# Substitutions in a nanobody designed against LSm3

The target is U6 snRNA-associated Sm-like protein LSm3: MADEVDQQQTTNTVEEPLDLIRLSLDERIYVKMRNDRELRGRLHAYDQHLNMILGDVEETVTTIEIDEETYEEIYKSTKRNIPMLFVRGDGVVLVAPPLRVG

The starting nanobody, numbered sequentially rather than by an antibody scheme, is: QVQLVESGGGLVQAGGSLRLSCAASGYTDNILQVGWFRQAPGKEREGVAAMDIDAPITLYADSVKGRFTISRDKGKNTVYLQMDSLKPEDTATYYCAAEVRESSDDYSNHWGQGTQVTVSS

The predicted pose of the binder on its target:
């Protein structure tokens, strides 16, 4: 009975995917791509197909390597900064508002 | 490596037009998208327009919608920015940038040297 009240604590109720992105215009946004490529950047422009122009982008790419001696999976992440990036919407898995990330 | 060269900048009166060109050379088959970005003195660089190379997908910043048009000439590996109804606020160095797929999990961002656009009132 009380769980509907918890949906109101931030007053930011997003009812449509594009409402989430609209709220992020000129702010930072998180974008997960299909190739284990994660993007955090300032949203300069978007359209209804999730095509986006991002600026000041931090890209994280996670890959899996196999240790040749132990055959165990080794997860490696590479981070880089990309001043400006056009994101094609058909490669987007997830968009999220700016997360509080340390 | 991909190399990008911008041209077509200059001095123009408000209300006028310019057409910028971004010529790409090198390993151009791996270019995924091309965009135009600009930076005015004392301001952050901002995205202006972008397009996908293989699909008819274009995107514009709100500040230039209806005035600027991005397009390409597939035969010459050239992307254009037609700028109409120019305003003094459009004064900036304009950069062409490309995202290139280096491998299945590796992408790179390549930039031209920039071309100056100055719009006088």
């Amino acid at each position: 009975m009380a769980d509907e009240v918890d949906q109101q604590q931030t007053t930011n109720t997003v009812e449509e995917p594009l409402d989430l992105i609209r709220l992020s215009l000129d702010e930072r946004i998180y974008v997960k791509m299909r190739n284990d490529r994660e993007l955090r950047g300032r949203l300069h422009a978007y359209d209804q197909h999730l095509n986006m122009i991002l600026g000041d982008v931090e890209e994280t790419v996670t890959t899996i390597e196999i240790d040749e001696e132990t055959y165990e999976e080794i997860y490696k992440s590479t981070k880089r900064n990309i001043p400006m990036l056009f994101v094609r919407g058909d490669g987007v898995v997830l968009v999220a508002p700016p997360l509080r990330v340390g | 490596q991909v190399q990008l060269v911008e041209s077509g900048g200059g001095l123009v009166q408000a209300g006028g037009s310019l057409r910028l060109s971004c010529a790409a050379s090198g390993y151009t088959d791996n270019i995924l998208q091309v965009g135009w970005f600009r930076q005015a003195p004392g301001k952050e660089r901002e995205g202006v327009a972008a397009m996908d190379i293989d699909a008819p997908i274009t995107l514009y910043a709100d500040s230039v919608k209806g005035r600027f048009t991005i397009s390409r000439d597939k035969g010459k590996n050239t992307v254009y920015l037609q700028m109409d109804s120019l305003k003094p606020e459009d004064t900036a160095t304009y950069y062409c940038a490309a995202e290139v797929r280096e491998s299945s999990d590796d992408y790179s961002n390549h930039w031209g040297q920039g071309t100056q656009v100055t719009v006088s009132s």

All structures and binding outcomes here are computed predictions, not measurements.

## A50V

What happens when A50, in the binder's CDR2 region, grows to valine? A50V is predicted to impair binding. The alanine's methyl group rests against the target's I53 and F86, and the mutant cannot be placed with confidence. Valine is hydrophobic too, so its extra bulk is the likely problem. The starting design remains the template, the best design so far, on which the next mutant is built.

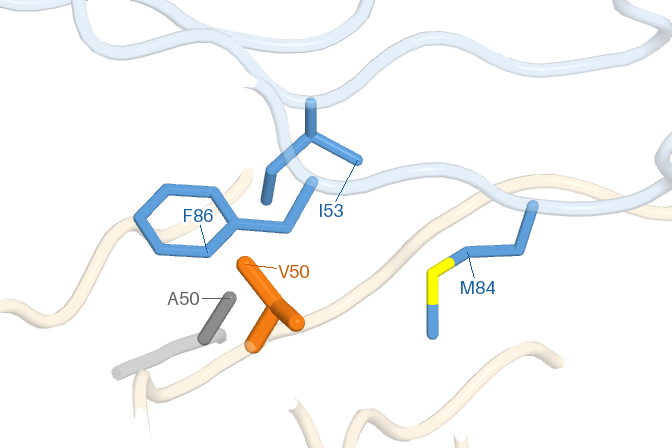
A50V beside target I53, M84 and F86, with the old side chain gray, the new one orange and target residues blue. Dashes in these pictures mark polar contacts in a single prediction; some don't hold up in repeat predictions, and the text doesn't count them.

## L59F

How does an aromatic ring fare in place of CDR2's L59? With L59F, the modelled interface deteriorates sharply. Leucine nestles among the target's A45, Y46, D47, N51, M52, I53 and F86, whereas the mutant has no reliable placement. A rigid, flat ring may fit poorly where a branched chain sits, and the template keeps leucine.

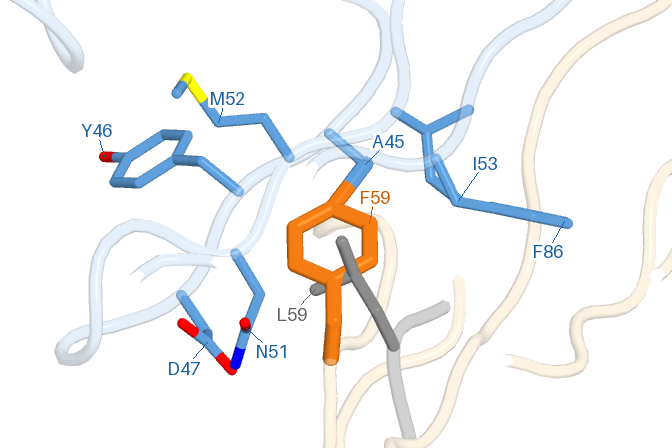
L59F among target A45, Y46, D47, N51, M52, I53 and F86.

## L59R

What about a positive charge at the same position? L59R is predicted to diminish binding greatly and is set aside. The target's D47 might seem a partner for arginine, but no dependable structure supports that pairing. Leucine also covers the target's nonpolar M52, I53 and F86, where burying a charge is probably costly.

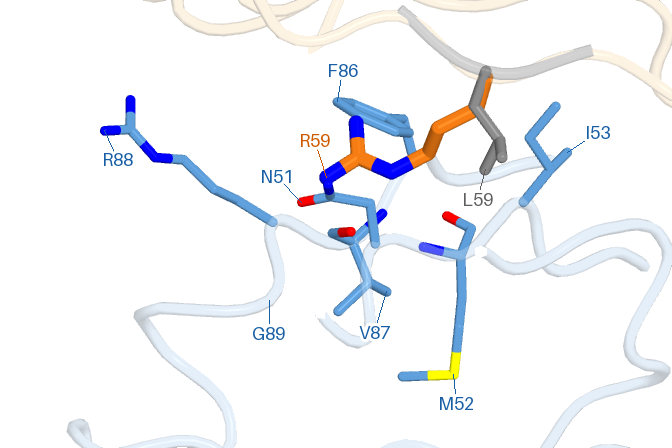
L59R laid onto the template's pose, near target N51, M52, I53, F86 and R88.

## D52S

What follows when CDR2's D52 loses its charge? D52S leaves predicted binding about the same. The aspartate forms a salt bridge with the target's R88, and serine replaces it with a hydrogen bond to the same residue. A neutral polar partner apparently serves about as well. The template retains D52.

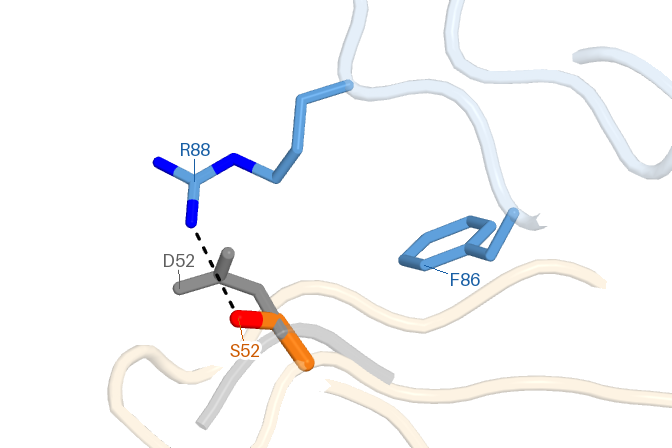
D52S beside target F86 and R88.

## N109M

How does the design respond to methionine in place of N109, in CDR3? N109M comes out behind in the prediction and is dropped. Asparagine only brushes the target's I82, P83 and M84. A longer, nonpolar side chain looks suited to those neighbors, but the mutant's placement is uncertain, and the contacts leave the loss unexplained.

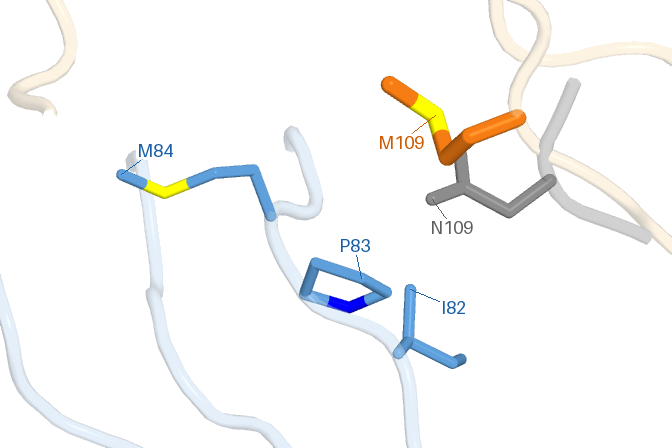
N109M near target I82, P83 and M84.

## D106Y

Does exchanging CDR3's D106 for tyrosine matter? D106Y comes out roughly level in the prediction. Aspartate grazes the target's R80, while tyrosine lies against it more fully. Aromatic rings often pair well with arginine, but here that may merely offset a lost charge attraction. D106 stays.

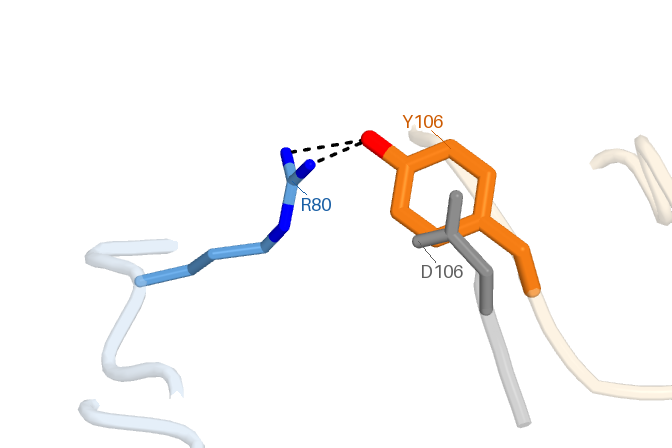
D106Y beside target R80.

## Y107F

What is the effect of removing the hydroxyl from Y107, in CDR3? With Y107F, the modelled interface is about as favorable as before. Tyrosine leans on the target's R37, whereas phenylalanine makes a backbone hydrogen bond to the target's R80. The hydroxyl seems dispensable, though the template keeps it.

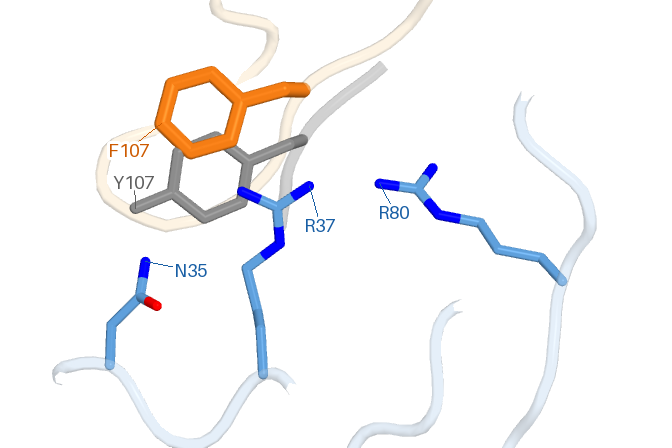
Y107F with target N35, R37 and R80.

## D105T

And if CDR3's D105 becomes threonine? D105T is predicted to make little difference to binding and is not adopted. Aspartate has only a glancing contact with the target's N35, and threonine has no lasting contact at all, which suggests a peripheral position.

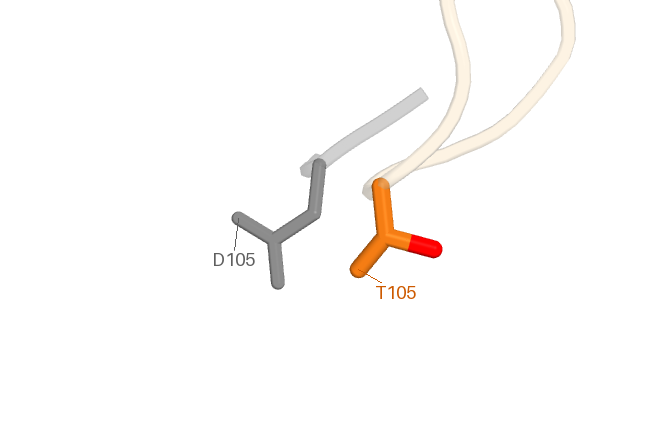
D105T, with the old binder laid onto the new pose and no target residue near enough to draw.

## L59H

How does histidine compare with leucine at CDR2 position 59? L59H is predicted to impair binding, so leucine stays. The mutant yields no trustworthy arrangement to set against leucine's broad contact around the target's Y46, I53 and F86. Phenylalanine, arginine and histidine all trail leucine, suggesting that both its shape and its nonpolar character matter.

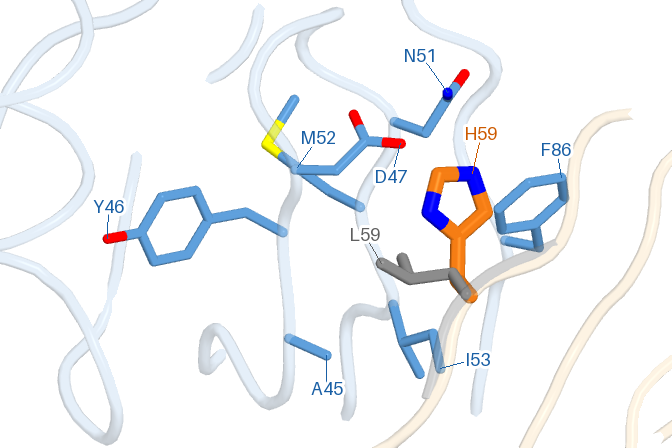
L59H laid onto the template's pose, among target A45, Y46, D47, N51, M52, I53 and F86.

## A50D

What does an acidic side chain do at CDR2 position 50? The modelled interface deteriorates with A50D, and the template is unchanged. Where the mutant sits is unclear, but alanine's partners, the target's I53 and F86, are hydrophobic. They would offer a carboxylate little in return for the water it sheds.

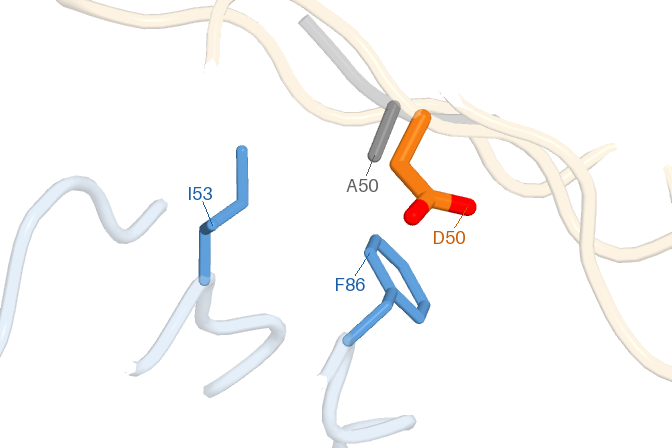
A50D beside target I53 and F86.

## I57W

Where does tryptophan in place of CDR2's I57 leave the design? I57W comes out behind in the prediction. Isoleucine touches the target's N51 and R88, while the mutant settles into no convincing position. The much larger indole ring may be hard to accommodate here, and I57 is retained.

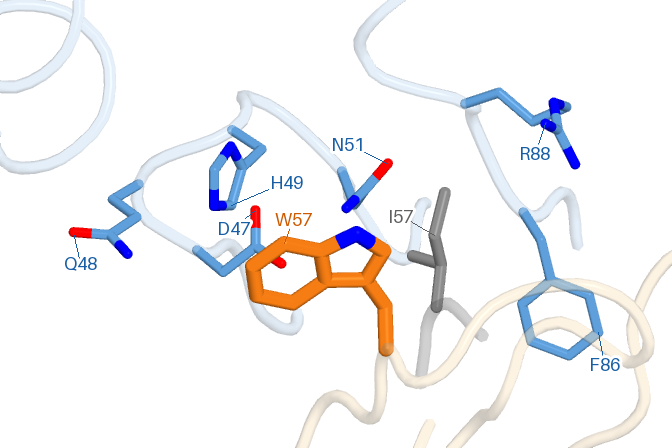
I57W near target D47, Q48, H49, N51, F86 and R88.

## A50I

How does isoleucine fare at CDR2 position 50? A50I is predicted to diminish binding and is discarded. Again, no reliable structure shows what replaces alanine's contact with the target's I53 and F86. Valine, aspartate and isoleucine differ in chemistry but are all larger than alanine, so limited room is the simplest inference.

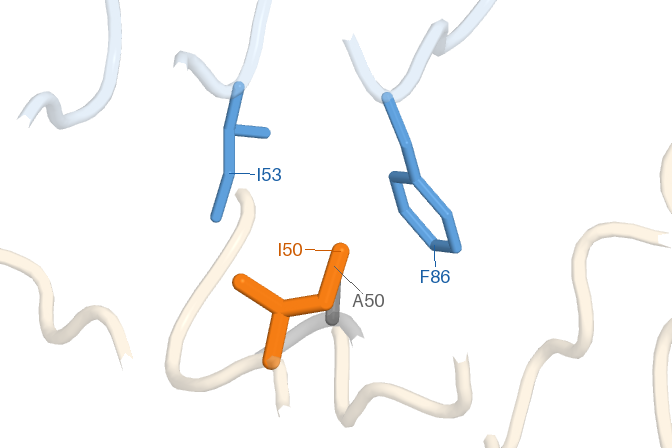
A50I beside target I53 and F86.

## G35F

What happens when G35, in CDR1, becomes phenylalanine? G35F is predicted to improve binding. Glycine has no side chain and makes no persistent contact, whereas the new ring reaches the target's I53, M84, L85 and F86. It probably fills an empty space over this hydrophobic patch. The mutant becomes the template.

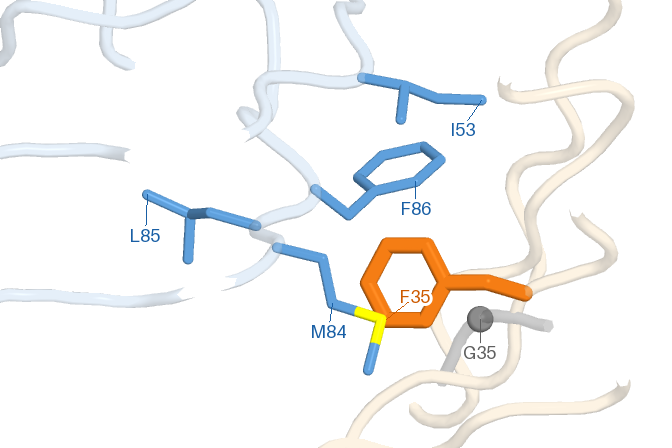
G35F with target I53, M84, L85 and F86.

## D54E

Does lengthening CDR2's D54 by one methylene group matter? D54E comes out ahead in the prediction. Neither aspartate nor glutamate stays in touch with the target, and the charge is the same, so the contacts do not explain the gain. E54 joins F35 in the template.

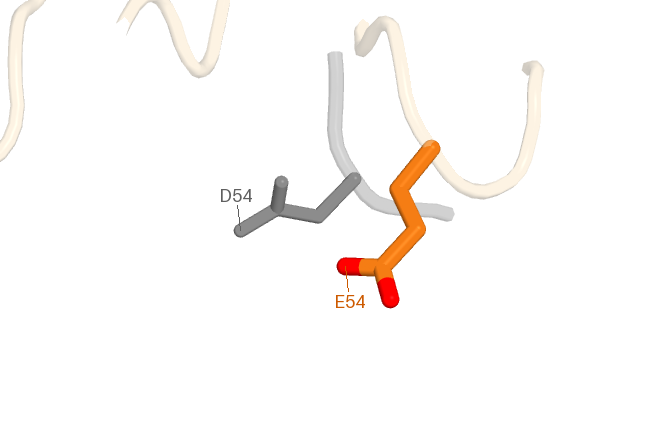
D54E, with no target residue close enough to be shown.

## F35W

What comes of enlarging the ring at CDR1 position 35? F35W is predicted to impair binding severely. Tryptophan still meets the target's M84, L85 and F86 but loses I53. Elsewhere, the binder's D52 and I57 lose contact with the target's F86, and the binder's N109 loses a hydrogen bond to the backbone of the target's M84.

The binder's R45 gains a backbone hydrogen bond to the target's R42 and a salt bridge with the target's D56, though the binder's E44 also comes near D56, a like charge. Such scattered changes suggest that the oversized ring shifts the whole binder. The template keeps F35.

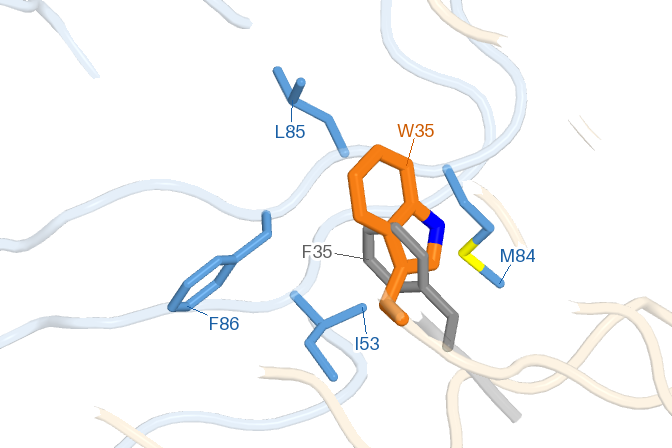
F35W with target I53, M84, L85 and F86.

## F35V

What comes of a smaller, branched side chain at that position? F35V is predicted to boost binding. Valine keeps contact with the target's M84, L85 and F86 while giving up I53. The binder's D52 now lies against the target's R88, and its R45 gains a backbone hydrogen bond to the target's R42 and a salt bridge with the target's D56.

Tryptophan also loses I53 and gains those R45 interactions, so these changes alone cannot explain the opposite outcomes. More plausibly, valine covers the patch without crowding neighboring contacts. The template now carries V35 and E54.

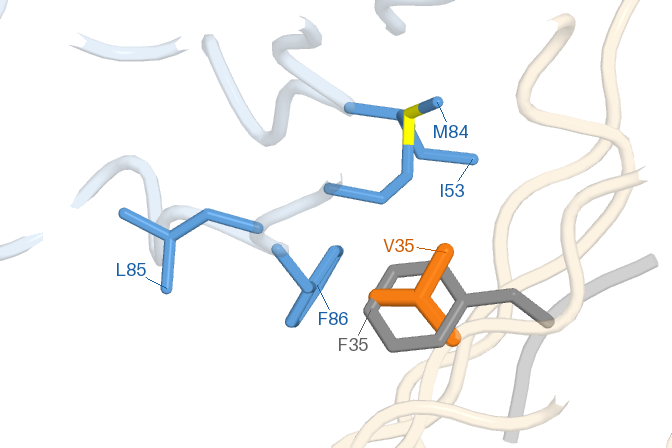
F35V with target I53, M84, L85 and F86.

## E99Q

What if CDR3's E99 is neutralized to glutamine? Predicted binding holds about steady with E99Q. Glutamate forms salt bridges with the target's R37 and R80 and touches its L85, but also lies near its negatively charged E59. Glutamine only skims the target's R37, L85 and F86, and the binder's E44 moves near the target's like-charged D56. Relief from E59, and the lower cost of burying a neutral group, may balance the lost salt bridges. E99 stays.

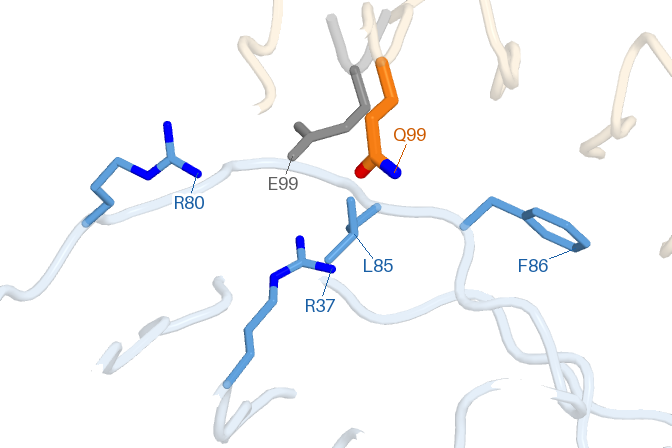
E99Q with target R37, R80, L85 and F86.

## V35P

How does proline compare with valine at CDR1 position 35? V35P comes out about even in the prediction. Of valine's target partners, M84, L85 and F86, proline keeps only M84, and the binder's R45 loses its backbone hydrogen bond to the target's R42. A compact nonpolar side chain may matter more than any one of those contacts. The template retains valine.

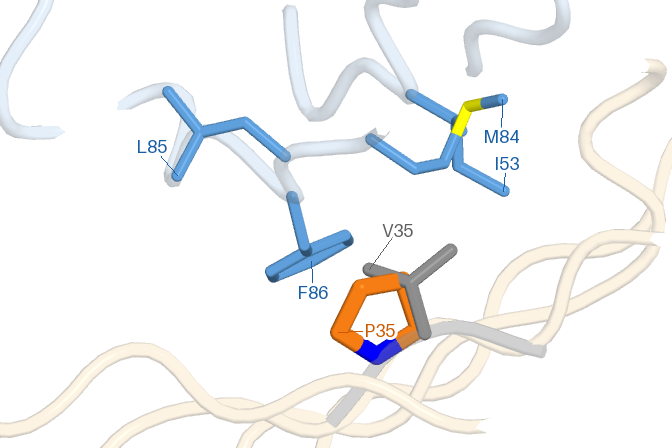
V35P with target I53, M84, L85 and F86.

## The resulting design

The best design overall carries G35V, reached by way of phenylalanine, and D54E. It comes out far ahead of the starting nanobody in the prediction, and its interface is modelled with confidence.

Its sequence is: QVQLVESGGGLVQAGGSLRLSCAASGYTDNILQVVWFRQAPGKEREGVAAMDIEAPITLYADSVKGRFTISRDKGKNTVYLQMDSLKPEDTATYYCAAEVRESSDDYSNHWGQGTQVTVSS

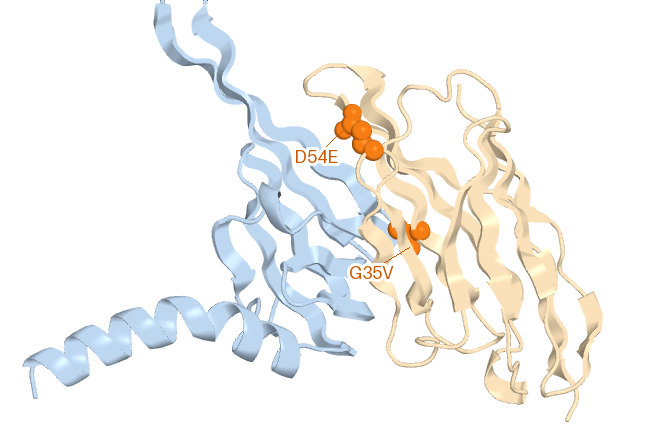
The whole final complex, with LSm3 pale blue, the binder pale orange and the substituted side chains V35 and E54 as orange spheres.

## What LSm3 wants from a binder

The predictions favor closely fitted nonpolar side chains over the target's strand residues I53, M84, L85 and F86. On the binder, that means leucine at 59, a small alanine at 50, and a compact residue such as valine or proline at 35. The binder's Q33, F37, I57, N109 and W111 extend this coverage, reaching out to the target's N51, I82 and P83.

Charged pairs surround this core: binder E44 with target R42, binder R45 with target D56, binder D52 with target R88, and binder E99 with target R37 and R80. Serine at 52 and glutamine at 99 each leave predicted binding about the same, so a neutral polar group appears sufficient at either, while 44 and 45 are untested. Glutamate is favored over aspartate at binder position 54 for no visible reason, and the substitutions tried at 105 to 107 matter little.

The predictions disfavor enlarging the binder's A50, putting a ring or a positive charge at 59, and placing tryptophan at 57 or methionine at 109. At 35, they favor a modest nonpolar side chain over phenylalanine, and warn against both the bare backbone of glycine and the bulk of tryptophan.